Designing a minibinder against a DUF4325 domain-containing protein

The target was a DUF4325 domain-containing protein from the Bacteroidota/Chlorobiota group, and the sequence used may represent just one of its domains. The binding site combined an extended strand with a patch of helices and loops, and the binder was an 87-residue minibinder.

Target sequence: MLKLIEKYNTTHLSTRTHAKQVFDDLMSLEPSKQVLDFTGIEFSSRSFMVQLYAMLASQHSQARFSNMNDQVEQMYRLALNAYNKPAAFQVSVDIGNAPRVMVLS

Starting binder sequence: SKIYTVTIHIKEGEDLYVAELIYVDNRLIANLYKNGEHLATLIISDLSKEAVEMLGARIGDVLLISSPEVGKKVDEQLKYLVKKGQQ

Folding the sequences together gives this model.
């Protein structure tokens, strides 16, 4: 069992990098011990949960998510739905410079 | 001041999401749009790895990003801008 609040000393799970760290730590356990314990976790971002769930599902993991509050469970269900019904995205990136007279002032 | 920008266009069905990412004066700015409507402007002055990654997560929350690939692209472009601006 991976007790998230004890392992990472945080109540907020926010980044994709953190999700990858959680995945790696969980996968280091025997499959029968692969349980994520969300006791005391107050918040998960979309980015965290979408990343974590996708990594687990792609490995056909039987890992369990336990003790989620309502906000975290909402992110879990969103991640599950996004993985099972992935939206088609077209992404393009334009690199350039903004004008020297910036809106910042 | 040197200004560096990256604009990410994300099309999902009929919807167009835009993240205009700007590095200027040791800050990161994200101007976020849906179908031409401005949703938010996010600004950070802490450019540590963790703070930049948290900005990426906040961008994902505002744009309702649910794709790991799109999230990765956003994070990569933010990291690129920090490197470009600090070199």
């Amino acid at each position: 069992m991976l007790k998230l609040i004890e392992k990472y000393n945080t109540t907020h799970l926010s980044t994709r990098t953190h999700a990858k760290q959680v995945f790696d730590d969980l996968m280091s356990l025997e499959p029968s011990k692969q349980v994520l314990d969300f006791t005391g976790i107050e918040f998960s971002s979309r980015s965290f949960m979408v990343q974590l769930y996708a990594m687990l599902a792609s490995q056909h993991s039987q890992a369990r998510f336990s003790n989620m509050n309502d906000q975290v469970e909402q992110m879990y269900r969103l991640a599950l739905n996004a993985y099972n019904k992935p939206a088609a995205f077209q992404v393009s990136v334009d690199i350039g410079n903004a004008p020297r007279v910036m809106v910042l002032s | 001041s040197k200004i560096y920008t990256v604009t990410i266009h994300i099309k999902e069905g009929e919807d167009l999401y835009v993240a205009e990412l700007i590095y200027v004066d040791n800050r990161l700015i994200a101007n976020l749009y849906k179908n031409g409507e401005h949703l938010a402007t996010l600004i950070i002055s802490d450019l540590s790895k963790e703070a930049v990654e948290m900005l990426g997560a906040r961008i994902g929350d505002v744009l309702l990003i649910s794709s790991p690939e799109v999230g990765k692209k956003v994070d990569e472009q933010l990291k690129y801008l920090v490197k470009k601006g600090q070199q």

The target's strand ran from Q90 to I95, preceded by a loop carrying F89. In the starting design, the binder's first strand paired with this stretch, with T5, T7, H9 and K11 making backbone hydrogen bonds to target G96, D94, S92 and Q90, respectively. Binder side chains from that strand and the second helix covered the hydrophobic target residues F89, V91, V93 and I95. The binder's first two helices and the loop between them also met the helical part of the site, around target T15, R16, T17, R46 and V50.

All structures and binding outcomes described here were computed predictions, not measurements. Each variant was made from the best design so far, called the baseline, and compared with it.

I65D, in the loop between the binder's helices, was expected to weaken the complex greatly. Both isoleucine and aspartate made a backbone hydrogen bond to target R46, so that bond did not explain the difference. Elsewhere, binder V6 gained contact with target I95, while binder K72 lost contact with target R16. A plausible reading is that position 65 needed a hydrophobic side chain, since a charge is costly to shield from water. The starting design remained the baseline.

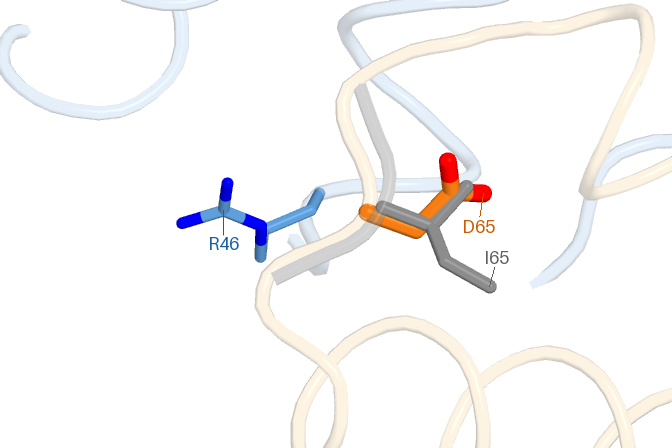
I65D beside target R46, with the old side chain in gray, the new one in orange and the target in blue. Only one of the repeated predictions is pictured each time, with dashes for its possible hydrogen bonds; the description keeps to bonds found in a majority of the models.

Predicted binding improved with L64E, in the same loop. Glutamate kept the leucine's backbone hydrogen bond to target R46 and still lay against that residue. Binder A57 and D61 gained hydrogen bonds to target S47, while binder K72 lost contact with target R16. A negative side chain probably suited the positive arginine, although no salt bridge was seen. Because the K72 contact disappeared both here and with I65D, its loss alone could not account for either outcome. L64E became the baseline.

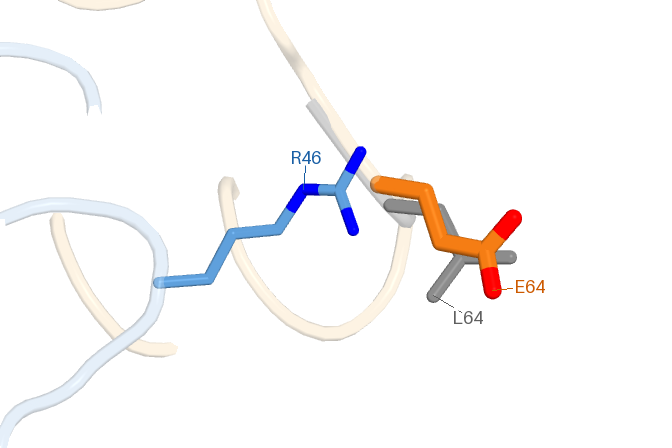
L64E in the binder, shown with target R46.

The binder bearing E12D was predicted to hold the target less well than the baseline. On the binder's first strand, E12 had touched both A87 and F89 of the target, whereas D12 reached only F89. Aspartate has the same charge as glutamate but is one methylene group shorter, which suggests that reach mattered here and that charge alone was not enough. E12 was kept.

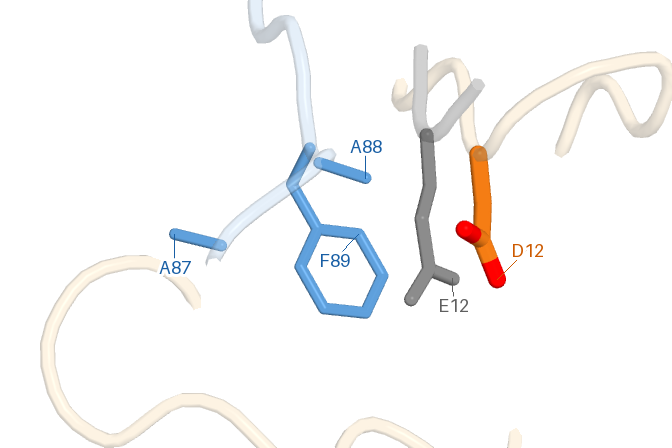
E12D next to target A87, A88 and F89.

Y80W, in the binder's second helix, left the modelled stability of the complex about unchanged. Tyrosine had rested against target I95, and tryptophan did the same. Either aromatic ring could apparently cover this hydrophobic side chain, and the larger one found no additional partner. The substitution was not carried forward.

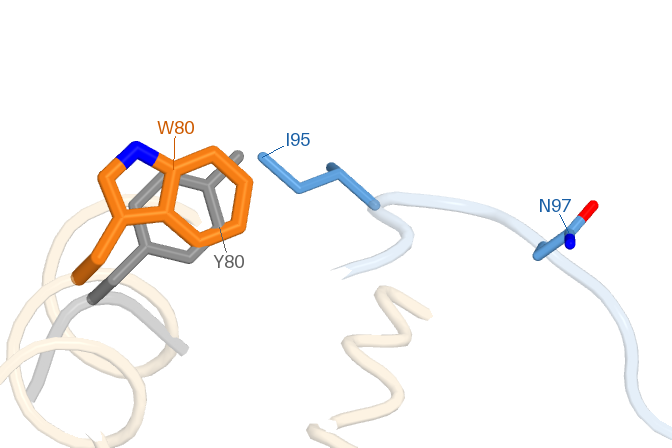
Y80W with target I95 and N97.

D75N pushed predicted binding sharply downward. D75, in the binder's second helix, had formed a salt bridge with target R16. With asparagine there, the binder could not be placed reliably on the target, so its new contacts could not be read. Asparagine is close to aspartate in size and shape but has no charge, making the lost attraction to R16 the likeliest explanation. D75 stayed.

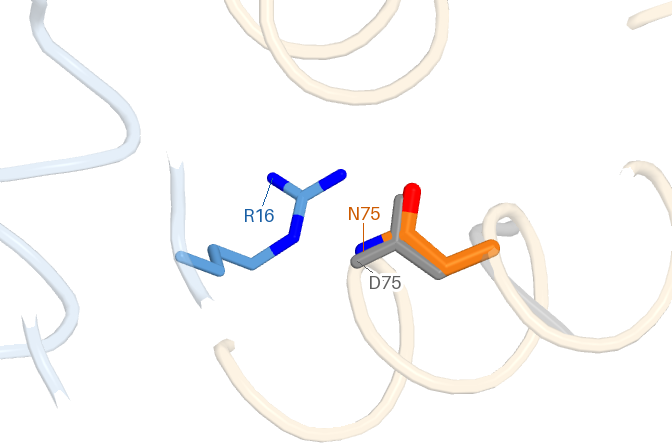
D75N near target R16, with the variant laid onto the earlier design's pose.

The D61Y substitution greatly reduced predicted affinity. In the baseline, D61 on the binder's first helix made hydrogen bonds to the backbone of target R46 and S47, as well as to the S47 side chain. The tyrosine variant gave no trustworthy bound arrangement. A small carboxylate is well suited to accepting hydrogen bonds from backbone amides, and a bulky ring probably could neither fit the space nor reproduce that geometry. D61 was retained.

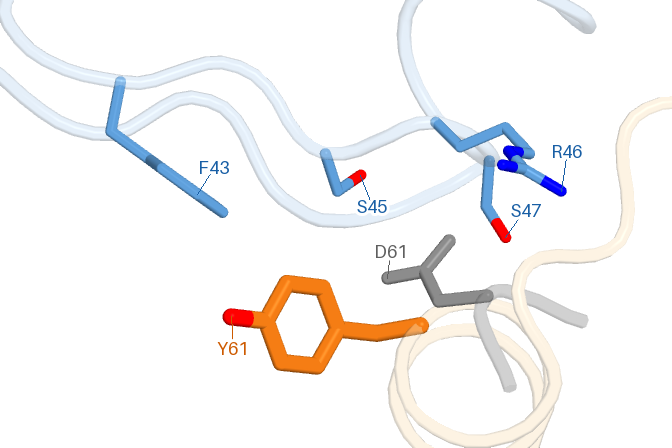
D61Y among target F43, S45, R46 and S47.

V6A was expected to leave the complex about as strong as before. On the binder's first strand, valine only grazed target V93, D94 and I95, as did alanine. Binder V70 lost a contact with target V91, at no evident cost. Although position 6 lay between residues that paired with the target's strand, its side chain seemed to contribute little. The baseline still carried only L64E.

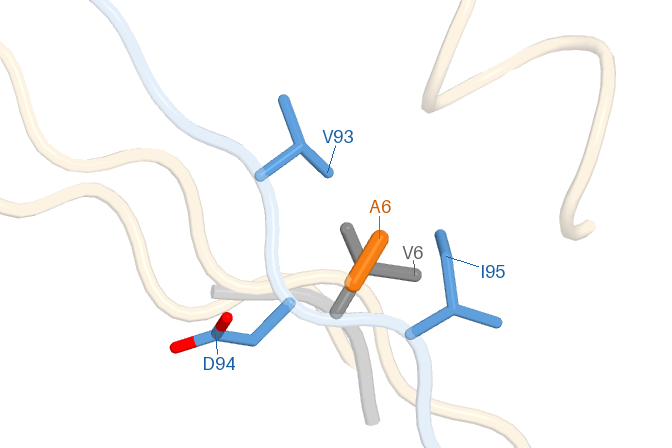
V6A alongside target V93, D94 and I95.

Computed binding worsened with S1M, at the binder's amino terminus. Serine had no consistent contact with the target, and methionine merely brushed target M102. These contacts did not explain the decline, though they showed that placing a hydrophobic side chain near another was no guarantee of a gain. Serine was kept.

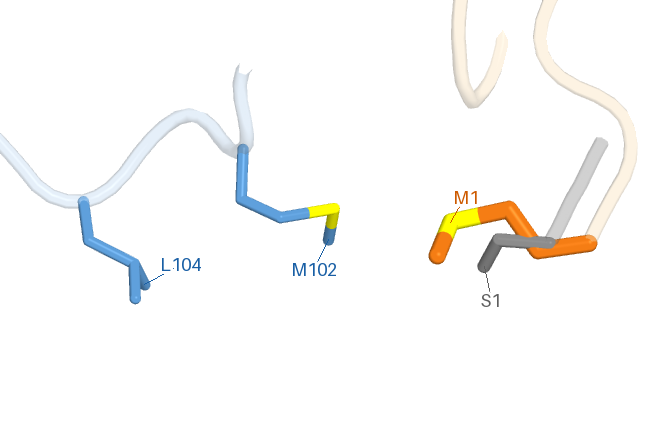
S1M with target M102 and L104.

The binder bearing T7H was predicted to bind less well than the baseline. Both threonine and histidine made the backbone hydrogen bond to target D94, so the strand pairing survived and the contacts offered no direct explanation. One possibility is that threonine, which branches close to the backbone and favors an extended conformation, better supported the binder's strand. T7 remained in place.

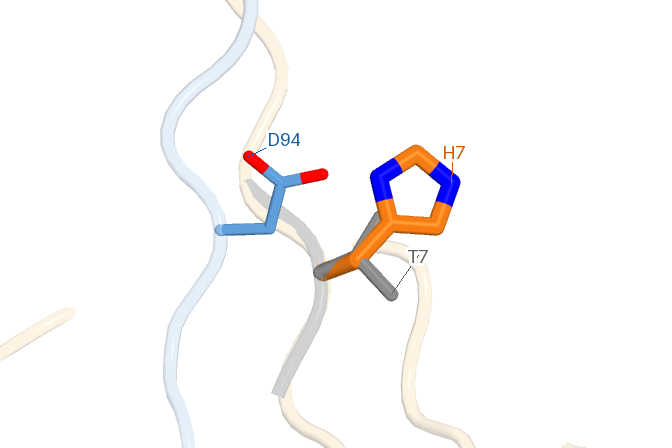
T7H opposite target D94.

I3Y made little difference to the computed stability of the complex. Isoleucine, in the binder's amino-terminal loop, had leaned on target R100, whereas tyrosine found no lasting partner. Losing that contact without a clear penalty suggested that it was peripheral to the interface. The baseline did not change.

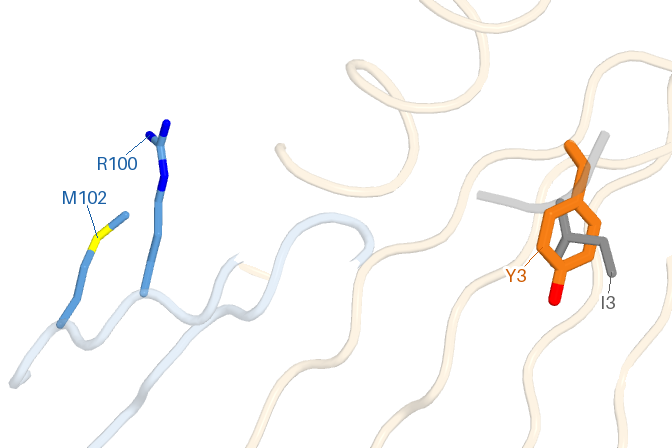
I3Y with target R100 and M102.

P68I, in the binder's second helix, drove predicted binding strongly upward. Proline had touched target V50, Q51 and A54, while isoleucine touched V50 and Q51. The surrounding interface also shifted. Binder D61 gained packing against target S45, and binder I65 against target F89. Meanwhile, binder E53 and M54 lost their packing against target T17 and S14, respectively, and binder A57 lost its backbone hydrogen bond to target S47.

The gain therefore did not reflect a simple accumulation of contacts. Isoleucine may have fitted the surface around target V50 better, or removing proline's backbone constraint may have let the helix and its preceding loop settle more favorably. L64E/P68I became the baseline.

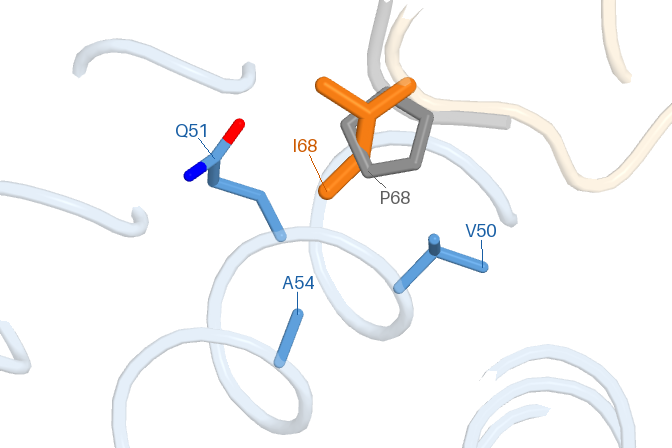
P68I facing target V50, Q51 and A54.

The I68V substitution was roughly neutral for predicted affinity. Valine kept the isoleucine's contacts with target V50 and Q51, and binder Y80 picked up contact with target I95. Since the smaller residue served about as well, the earlier gain probably came from having a branched hydrophobic residue in place of proline, with its exact length mattering less. I68 was retained.

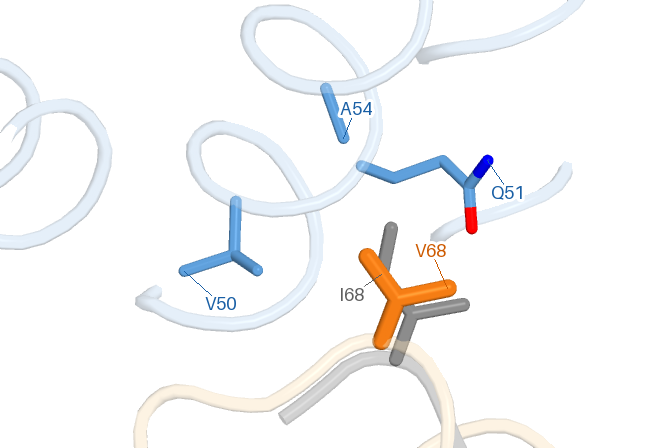
I68V facing target V50, Q51 and A54.

K73L, also in the binder's second helix, was expected to leave binding strength about where it was. Lysine had lain against target V93, and leucine touched both V91 and V93. Lysine carries a long hydrocarbon stem beneath its charged tip, so it may already have supplied the nonpolar surface that these valines needed. The substitution was not adopted.

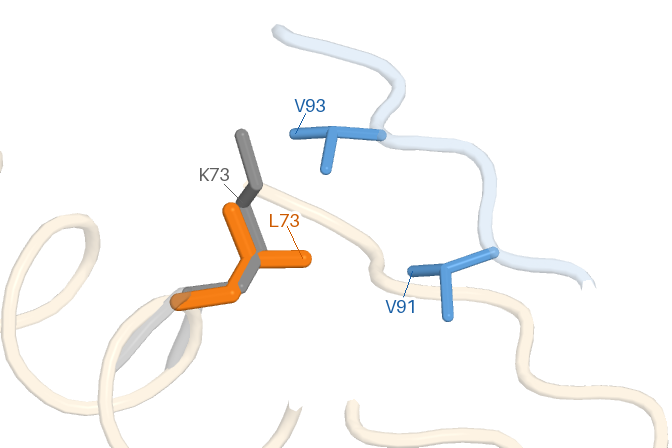
K73L beside target V91 and V93.

Predicted binding held steady with S1V. Unlike serine, which had no stable partner, valine settled against target L104. Binder V6 and Y80 also gained contact with target I95, but these additions brought no clear benefit. Taken with the poorer S1M result on an earlier baseline, this suggested that a hydrophobic first residue had little to offer. S1 stayed.

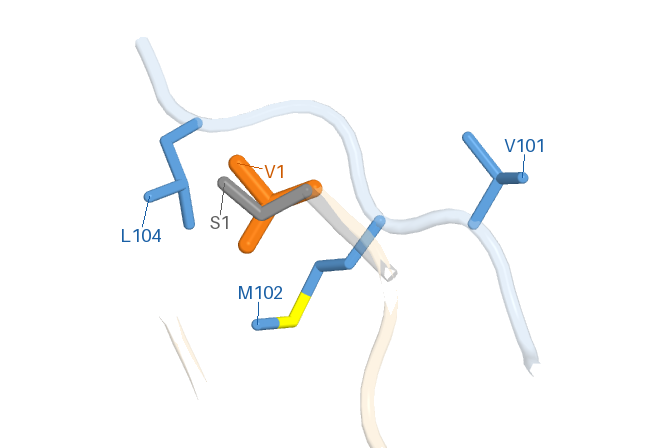
S1V with target V101, M102 and L104.

The binder bearing G60L was predicted to hold the target better than the baseline. Glycine, in the binder's first helix, had made only glancing contact with target R46, and leucine only skimmed R46 and S47. Such light contact hardly explained the improvement. Leucine favors helices much more than glycine does, so it may have steadied the segment that presented the neighboring D61 to the target. G60L/L64E/P68I became the baseline.

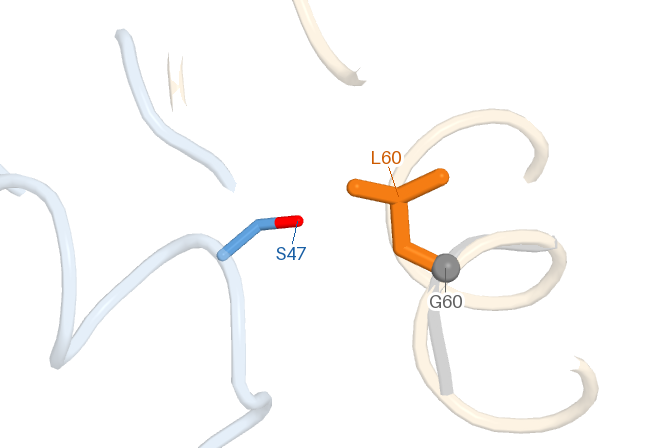
G60L near target S47.

V70I left the modelled complex about as stable as before. From the binder's second helix, both valine and isoleucine pressed against target F89, and elsewhere binder I3 gained contact with target M102. The aromatic ring appeared to accept either branched side chain, with no reward for the extra carbon. V70 was kept.

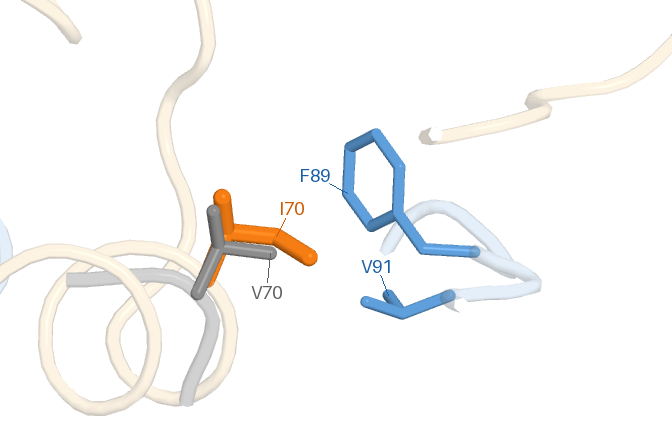
V70I with target F89 and V91.

E53L moved predicted binding neither clearly up nor down. Glutamate, in the binder's first helix, had touched target T15 and formed a hydrogen bond with target T17. Leucine kept the T15 contact but could not make that bond, and binder I3 again gained contact with target M102. The bond may have been worth little, as often happens when water can satisfy the same groups, or leucine's packing may have offset its loss. E53 was retained.

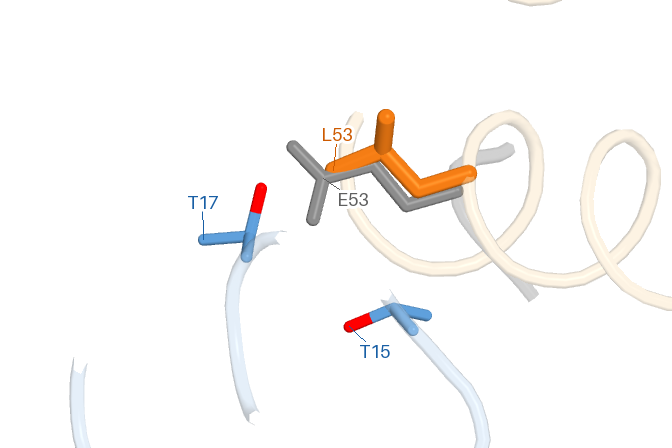
E53L beside target T15 and T17.

The best design overall was G60L/L64E/P68I. It was predicted to bind far better than the starting design, and its interface was modelled with confidence.

Final binder sequence: SKIYTVTIHIKEGEDLYVAELIYVDNRLIANLYKNGEHLATLIISDLSKEAVEMLGARILDVLEISSIEVGKKVDEQLKYLVKKGQQ

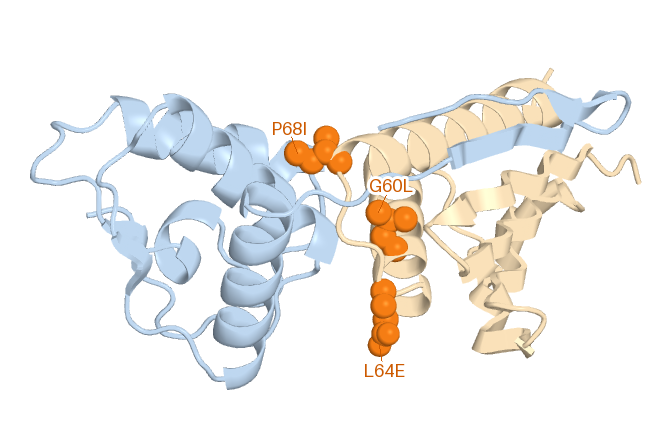
The whole final complex, with the target in pale blue, the binder in pale orange and the side chains of G60L/L64E/P68I as orange spheres.

Taken together, the predictions favored a binder that paired with the target's strand and covered its hydrophobic side chains. Binder positions 5, 7, 9 and 11 supplied the backbone pairing, with threonine preferred to histidine at 7, and glutamate was preferred to the shorter aspartate at 12. In the final design, binder I10, E12, I65, S67 and V70 surrounded target F89, while binder K73, Q77 and Y80 lay along target V91, V93 and I95. Alternatives with ample nonpolar surface were tolerated at 70, 73 and 80 but added no clear benefit.

On the helical part of the site, the predictions favored well-placed acidic residues: binder D75 against target R16, binder D61 at the backbone of target R46, and binder E64 beside that same arginine, which also formed a hydrogen bond with binder S66 in the final design. They favored isoleucine or valine over proline at binder position 68, facing target V50 and Q51, and leucine over glycine at 60. The substitutions tried at binder positions 1, 3, 6 and 53 offered no gain. The changes that the predictions most strongly disfavored were removing the charge at 75, replacing the small acid at 61 with a bulky aromatic residue, and putting aspartate in place of the hydrophobic side chain at 65.